Designing a small helical binder for an ABM domain-containing protein

A tryptophan on a β-strand, joined by aliphatic residues from a neighbouring helix, gives this site its most distinctive feature. The target is an ABM domain-containing protein from Actinomycetota, possibly a single domain of it. All structures and binding outcomes here are computed predictions, and none comes from an assay.

Target: MPTVMRMRWSGLTPDQYEEARQIVNWEGDTPNGARFHIAWFEGNDLRVVDLWDSPEDFQAFVNDRLNPGVQQVGIEGEPEVEMSDAHAVFAPAYEGSAA

Starting binder, 91 residues: NNYYFQFRQLIAMANFILRQDDVDEEFVDSIIAQIAELIRRLRSSDDADDPEIQEMLDQLEDRYRKLLAFRRRQRRRRRRRRSSRSRSRRR

Predicted structure:
């Protein structure tokens, strides 16, 4: 079942996000089942929405890569995390994703 | 050692599983095992007596019990469905 994951990190900085991005390298070594990742800042809060092929795929990524990366960067605090079934998915191709 | 991310993520995953009708049994078992391990880690930590850690333990223990019950109900539904199919085949 395709799964929507929503996350909010209070107090996570753009520098910390970029450091995690480089260390975990989800763009260079795309996790199995990862289909969509969008992240933006609202003040000092990072917001994330992901689409995953399954909750199992997300859990494996967290265990194997994301949690270790969070520890290595030294990100503190506790995110708000929510998981939901994707009732419908419409994701036309996005050309020029490198930007 | 920062266990807050793991705590929030496992609570969120448990809540998600508990809203489902049917979840892969191996996955349910895996989440139960991970929650149990985090409970053991928190109970043995130097911080175990902190009110914040006790609150985390309360939430993890609650989800642990609910996931065990969920797994039991799911197993009963699967056994009833298999028994019903066997009787209707008549062989």
């Amino acid at each position: 079942m395709p799964t929507v994951m929503r996350m909010r990190w209070s107090g996570l900085t753009p520098d910390q996000y970029e450091e995690a991005r480089q260390i975990v390298n989800w763009e260079g070594d795309t996790p199995n089942g990862a289909r969509f990742h969008i992240a933006w800042f609202e003040g000092n809060d990072l917001r994330v929405v992901d689409l995953w092929d399954s909750p199992e795929d997300f859990q494996a990524f967290v265990n194997d890569r994301l949690n270790p990366g969070v520890q290595q960067v030294g990100i503190e605090g506790e995110p708000e995390v929510e998981m939901s079934d994707a009732h419908a998915v419409f994701a036309p191709a996005y050309e020029g994703s490198a930007a | 050692n920062n266990y807050y991310f793991q705590f929030r993520q496992l609570i969120a995953m448990a809540n998600f599983i508990l809203r489902q009708d049917d979840v892969d049994e191996e996955f349910v078992d895996s989440i139960i095992a991970q929650i149990a391990e985090l409970i053991r880690r928190l109970r043995s930590s130097d911080d175990a007596d902190d009110p914040e850690i006790q609150e985390m333990l309360d939430q993890l223990e609650d989800r642990y019990r609910k996931l065990l019950a969920f797994r039991r109900r799911q197993r009963r539904r699967r056994r009833r469905r298999r028994s019903s199919r066997s009787r209707s085949r008549r062989r």

The binder's first helix lies across the site, with its Phe5 against target Trp9, Val62, Leu66 and Val70. Below, mutations are always in the binder, and the residues they contact are the target's. The starting design is the current lead until something beats it.

Step 1 combines p.Arg8Gly, p.Phe16Tyr, p.Asp24Ala and p.Ser44Ala, and is predicted to behave as a severely compromised binder. Gly8 gives up arginine's salt bridge to Glu78, and binder Asn2 loses its backbone hydrogen bond to Gln71. Tyr16 adds a hydrogen bond to Asp85, Ala24 removes a like charge near Glu56, and position 44 is off the interface. No single culprit can be identified.

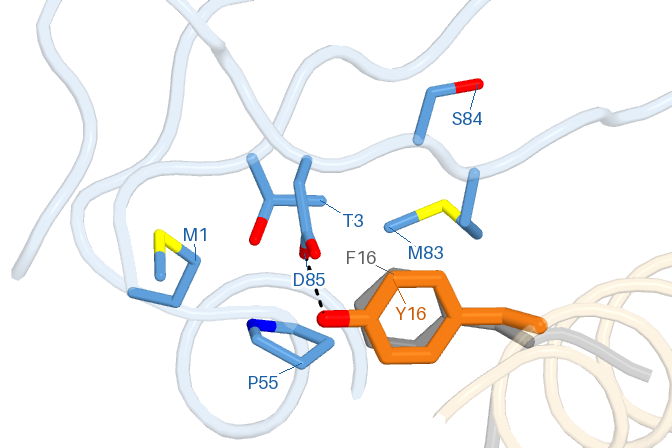
p.Phe16Tyr near target Met83, Ser84 and Asp85, with the old side chain gray, the new one orange and target residues blue. The close-ups each come from a single predicted structure, whose polar contacts are dashed; some don't hold up in repeat predictions, and the text doesn't count them.

Once p.Tyr4Gly, p.Gln6Met, p.Phe16Tyr and p.Glu52Arg are made in step 2, binding is expected to increase. Glu52, in the third helix, sat near the equally negative Glu78; arginine turns that likely repulsion into a salt bridge. Tyr16 keeps the ring contacts and hydrogen-bonds to Asp85, Met6 reaches Asn67, and Gly4 largely lets go of Glu78. All four carry forward as the current lead.

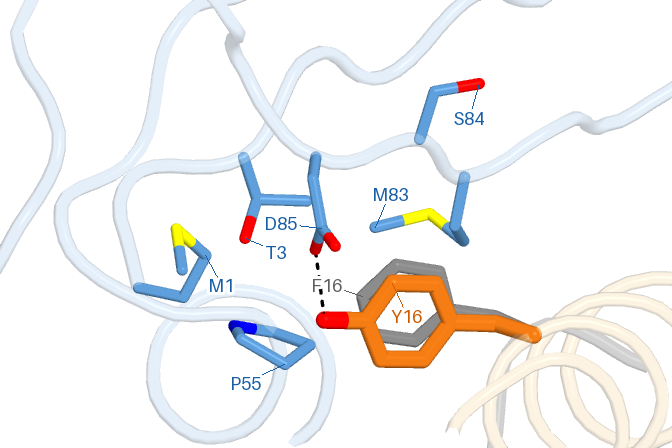
p.Phe16Tyr beside target Pro55, Met83 and Asp85.

With step 3's p.Arg8Lys, p.Leu10Asp, p.Phe27Glu and p.Arg52Lys, predicted binding appears greatly diminished. Phe27, in the second helix, rested on Pro55 and Glu56; glutamate loses the proline and sets acid against acid, a plausible cost. Lys8 switches its salt bridge to Glu80, Lys52 keeps the one to Glu78, and Asp10 remains peripheral.

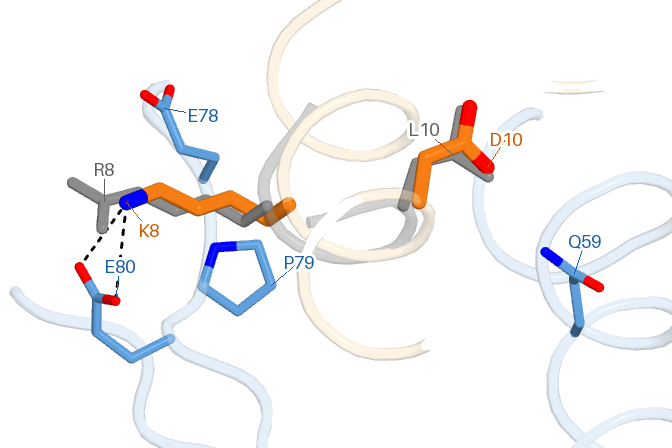
p.Arg8Lys and p.Leu10Asp with target Gln59, Glu78 and Glu80.

What step 4's p.Arg8Lys, p.Gln9Glu, p.Tyr16Phe and p.Arg19Tyr do to predicted binding is essentially nothing. Glu9 retains glutamine's hydrogen bond to Gln59, but position 8 loses its salt bridge, 16 its bond to Asp85, and 19 its bond to the Met83 backbone. None of those seems indispensable, and the current lead stays.

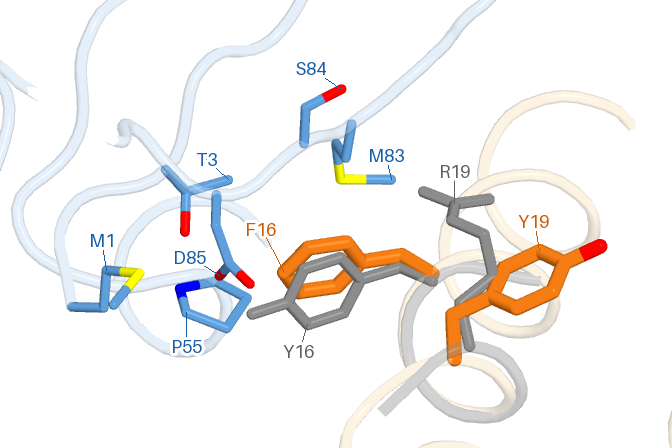
p.Tyr16Phe and p.Arg19Tyr near target Met83 and Asp85.

Step 5, carrying p.Leu10Phe, p.Ala12Glu, p.Met13His and p.Tyr16Phe, is modelled as a far weaker binder. It finds no reliable docking arrangement, so there are no new contacts to read. Ala12 sat against Val81 and Met13 against Pro55 and Met83, nonpolar surroundings that may suit the polar replacements poorly.

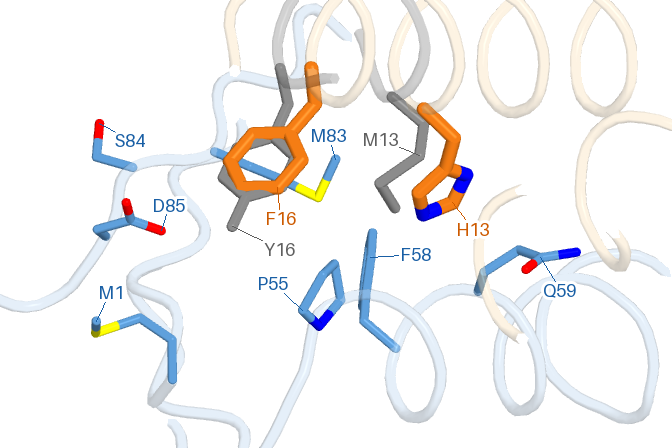
p.Tyr16Phe and p.Met13His with target Pro55, Gln59 and Met83.

After p.Gln9Phe, p.Leu10Asn, p.Met13Leu and p.Tyr16Leu in step 6, binding is expected to fall below the current lead's. Phe9 trades the Gln59 hydrogen bond for contact with Met7 and Val81, while binder Phe5 loses Met7 and Val62, perhaps crowded by the new ring. Leu13 misses Pro55, Leu16 misses Asp85, and Asn10 has no lasting contact.

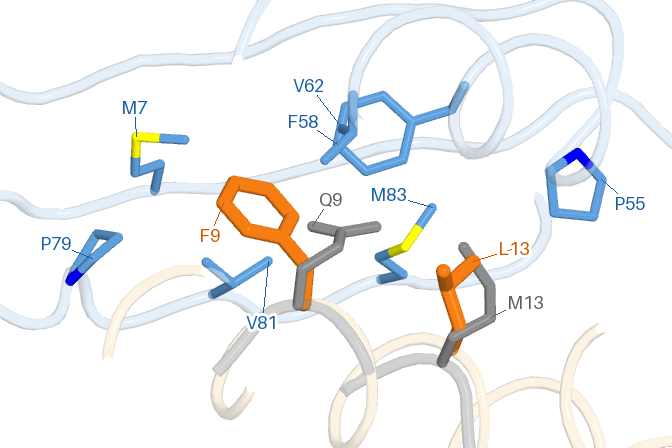
p.Gln9Phe and p.Met13Leu among target Met7, Phe58, Val62 and Met83.

In the presence of p.Phe7His, p.Ala12Tyr, p.Met13Asn and p.Phe27Tyr, step 7, modelled binding is sharply reduced. The complex cannot be placed with confidence. Tyrosine may be too bulky where alanine met Val81, and asparagine too short to cover methionine's contacts, but both ideas are guesses.

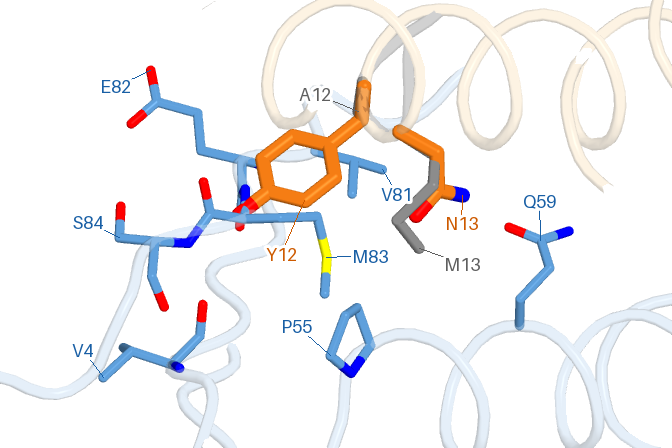
p.Ala12Tyr and p.Met13Asn laid onto the earlier design's pose, near target Pro55, Val81 and Met83.

The predicted effect of step 8's p.Arg8Gly, p.Gln9Ile, p.Met13Gln and p.Gln20His is to improve binding. Ile9 replaces a polar group with a branched hydrocarbon against Phe58, Val62 and Val81. Gln13 takes over hydrogen bonding to Gln59, bonds to the Pro55 backbone and still touches Met83. His20, in a loop, hydrogen-bonds to Asp85, which glutamine only grazed. Gly8 again forfeits its salt bridge, so that loss alone is unlikely to explain step 1. The whole set becomes the current lead.

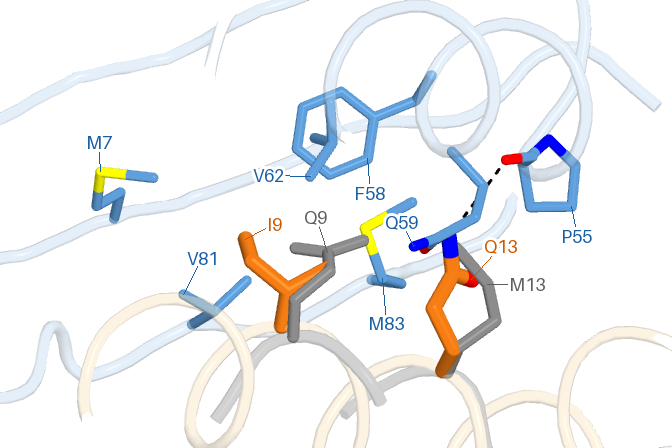
p.Gln9Ile and p.Met13Gln with target Pro55, Phe58, Gln59, Val62 and Val81.

Step 9 brings p.Phe5Met, p.Gln13Arg, p.Tyr16Leu and p.Phe27Asn, and computes as a badly compromised binder. Met5 loses Val70 and Pro79, Leu16 loses Asp85, and Asn27 loses Pro55. Arg13 gains a salt bridge and Asn27 a hydrogen bond, both to Glu56, but these apparently cannot make up for the missing aromatic rings.

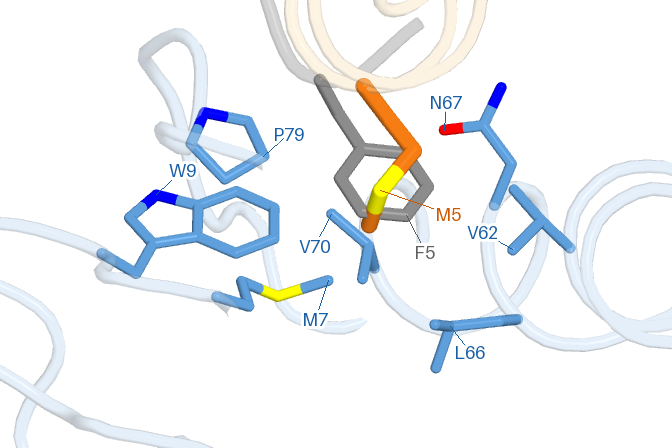
p.Phe5Met among target Trp9, Leu66, Val70 and Pro79.

Given step 10's p.Asn1His, p.Ala12Leu, p.Arg19Ala and p.Met56Arg, binding is expected to drop steeply. Leu12 extends beyond Val81 to Glu82 and Met83, Ala19 loses the Met83 backbone bond, and His1 stays marginal. Arg56 merely takes over the Glu78 salt bridge from binder Arg52. The contacts do not explain so large a drop, though Leu12 may hold the helix away from the strand.

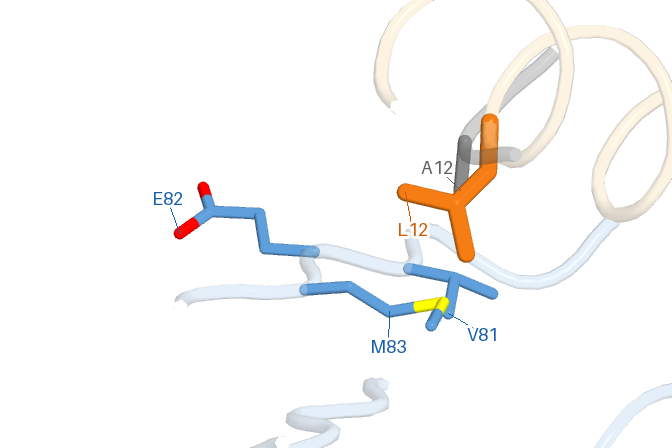
p.Ala12Leu against target Val81, Glu82 and Met83.

With p.Phe5Tyr, p.Ile9Met, p.Leu10Gln and p.Gln13Ile in step 11, computed binding appears much diminished. Tyr5 gains hydrogen bonds to Asn67 and the Gly77 backbone but leaves Val62; its hydroxyl may sit badly in this mostly nonpolar pocket. Ile13 cannot make glutamine's hydrogen bonds and also loses Met83. Met9 keeps isoleucine's partners, and Gln10 stays clear of the target.

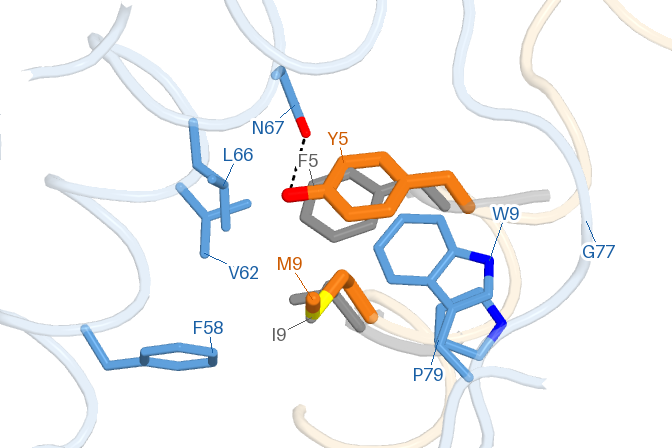
p.Phe5Tyr and p.Ile9Met with target Trp9, Phe58, Val62 and Asn67.

What p.Asn2Gln, p.Met6His, p.Gln13Ile and p.Gln34Tyr do in step 12 is reduce predicted binding heavily. Ile13 again touches only Gln59. The longer Gln2 drops asparagine's hydrogen bonds to the backbone of Ile75 and Gly77, His6 loses Val62, and Tyr34 bonds to Asn63 but no longer to Gln59. Lost polar anchoring is a reasonable inference.

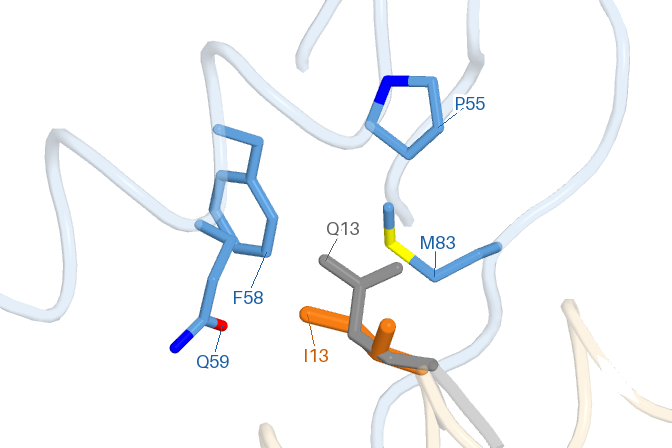
p.Gln13Ile near target Pro55, Gln59 and Met83.

Step 13, with p.Asn1Arg, p.Gln13Met, p.Tyr16Ile and p.Arg19Lys, is predicted to be a weaker binder. Met13 covers the same residues as glutamine without the hydrogen bonds. Ile16 loses Asp85, Lys19 loses the Met83 backbone bond, and Arg1 hardly reaches Gln71. A looser hold around this strand may be responsible.

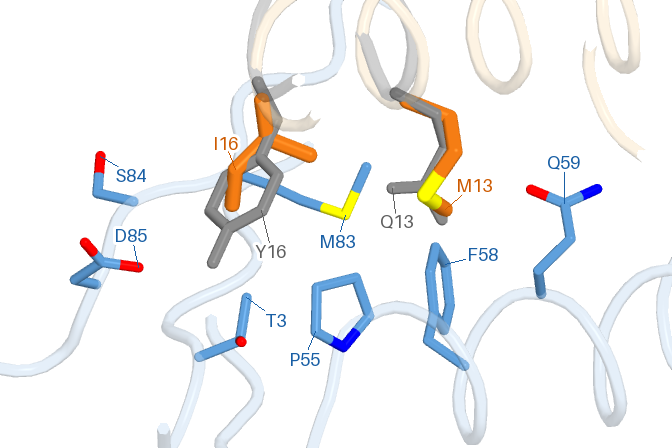
p.Tyr16Ile and p.Gln13Met with target Pro55, Gln59, Met83 and Asp85.

Once step 14's p.Gln34Asn, p.Arg40Ala, p.Asp58Ala and p.Arg79Ala are in place, binding is expected to stay level with the current lead, which is retained. The shorter Asn34 loses the hydrogen bonds to Gln59 and Asn63, suggesting they contribute little. The other positions lie away from the interface.

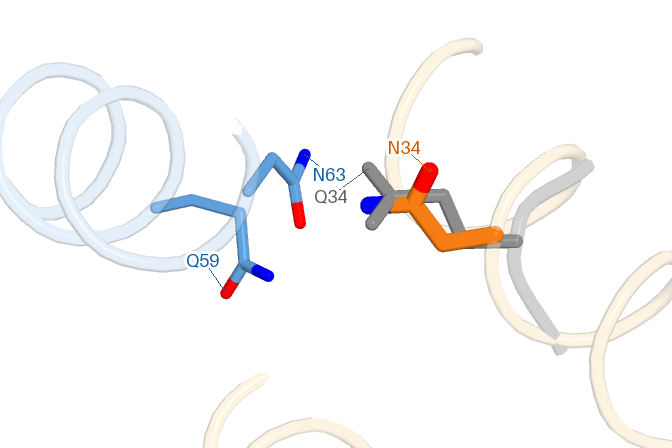
p.Gln34Asn near target Gln59 and Asn63.

In the presence of step 15's p.Phe5Ile, p.Ile9Leu, p.Ala12His and p.Met56Tyr, predicted binding is greatly weakened. The binder shifts: Ile5 leaves Trp9, Leu66 and Val70, Leu9 slides toward Pro55, and His12 moves from Val81 to bond with the Met83 backbone. Tyr56 contacts nothing steadily. A smaller anchor and a bulkier position 12 could together unseat the helix.

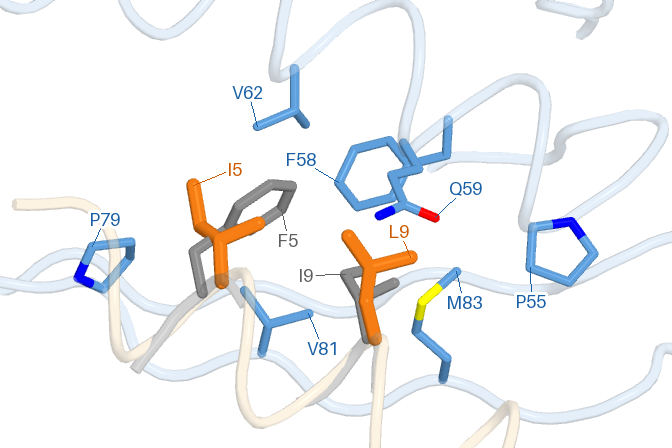
p.Phe5Ile and p.Ile9Leu near target Phe58, Val62 and Val81, with the old binder laid onto the new pose.

The modelled effect of p.Phe5Ile, p.Phe7Asp, p.Tyr16Phe and p.Gln34Leu in step 16 is a large reduction in binding. Ile5 keeps phenylalanine's partners this time, though it may fill the pocket less well. Asp7 places negative charge beside Glu78, Phe16 and Leu34 give up their hydrogen bonds, and binder Asn2 loses its bond to Gln71.

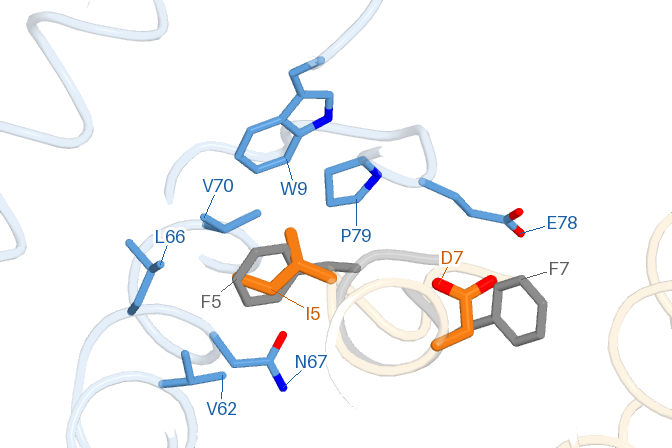
p.Phe5Ile and p.Phe7Asp with target Trp9, Val62, Leu66 and Glu78.

The best design overall is that of step 8, which includes the step 2 mutations. It has a confidently modelled interface and is predicted to bind far better than the start.

Final binder: NNYGFMFGILIAQANYILRHDDVDEEFVDSIIAQIAELIRRLRSSDDADDPRIQEMLDQLEDRYRKLLAFRRRQRRRRRRRRSSRSRSRRR

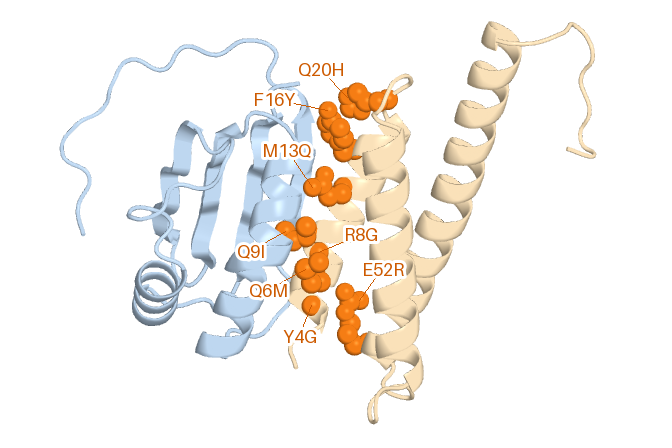
The final complex, with the target pale blue, the binder pale orange and side chains that differ from the start as orange spheres.

Since mutations came in groups, the preferences at each position are inferences. The predictions favor a binder with phenylalanine at 5 in the target's Trp9 pocket, isoleucine at 9 against Phe58 and Val62, and a small alanine at 12 over Val81. At 13 they favor a side chain that reaches Pro55, Gln59 and Met83, preferably hydrogen-bonding glutamine. Aromatic rings suit 16 and 27, with binder Tyr16 and His20 bonding to target Asp85, binder Asn2 holding the loop around target Gly77, and binder Arg52 pairing with target Glu78.

The predictions argue against replacing Phe5, enlarging Ala12, putting aliphatic residues at 16, or adding acids beside the target's Glu56 and Glu78. Polar contacts from binder positions 8, 19 and 34 look more negotiable.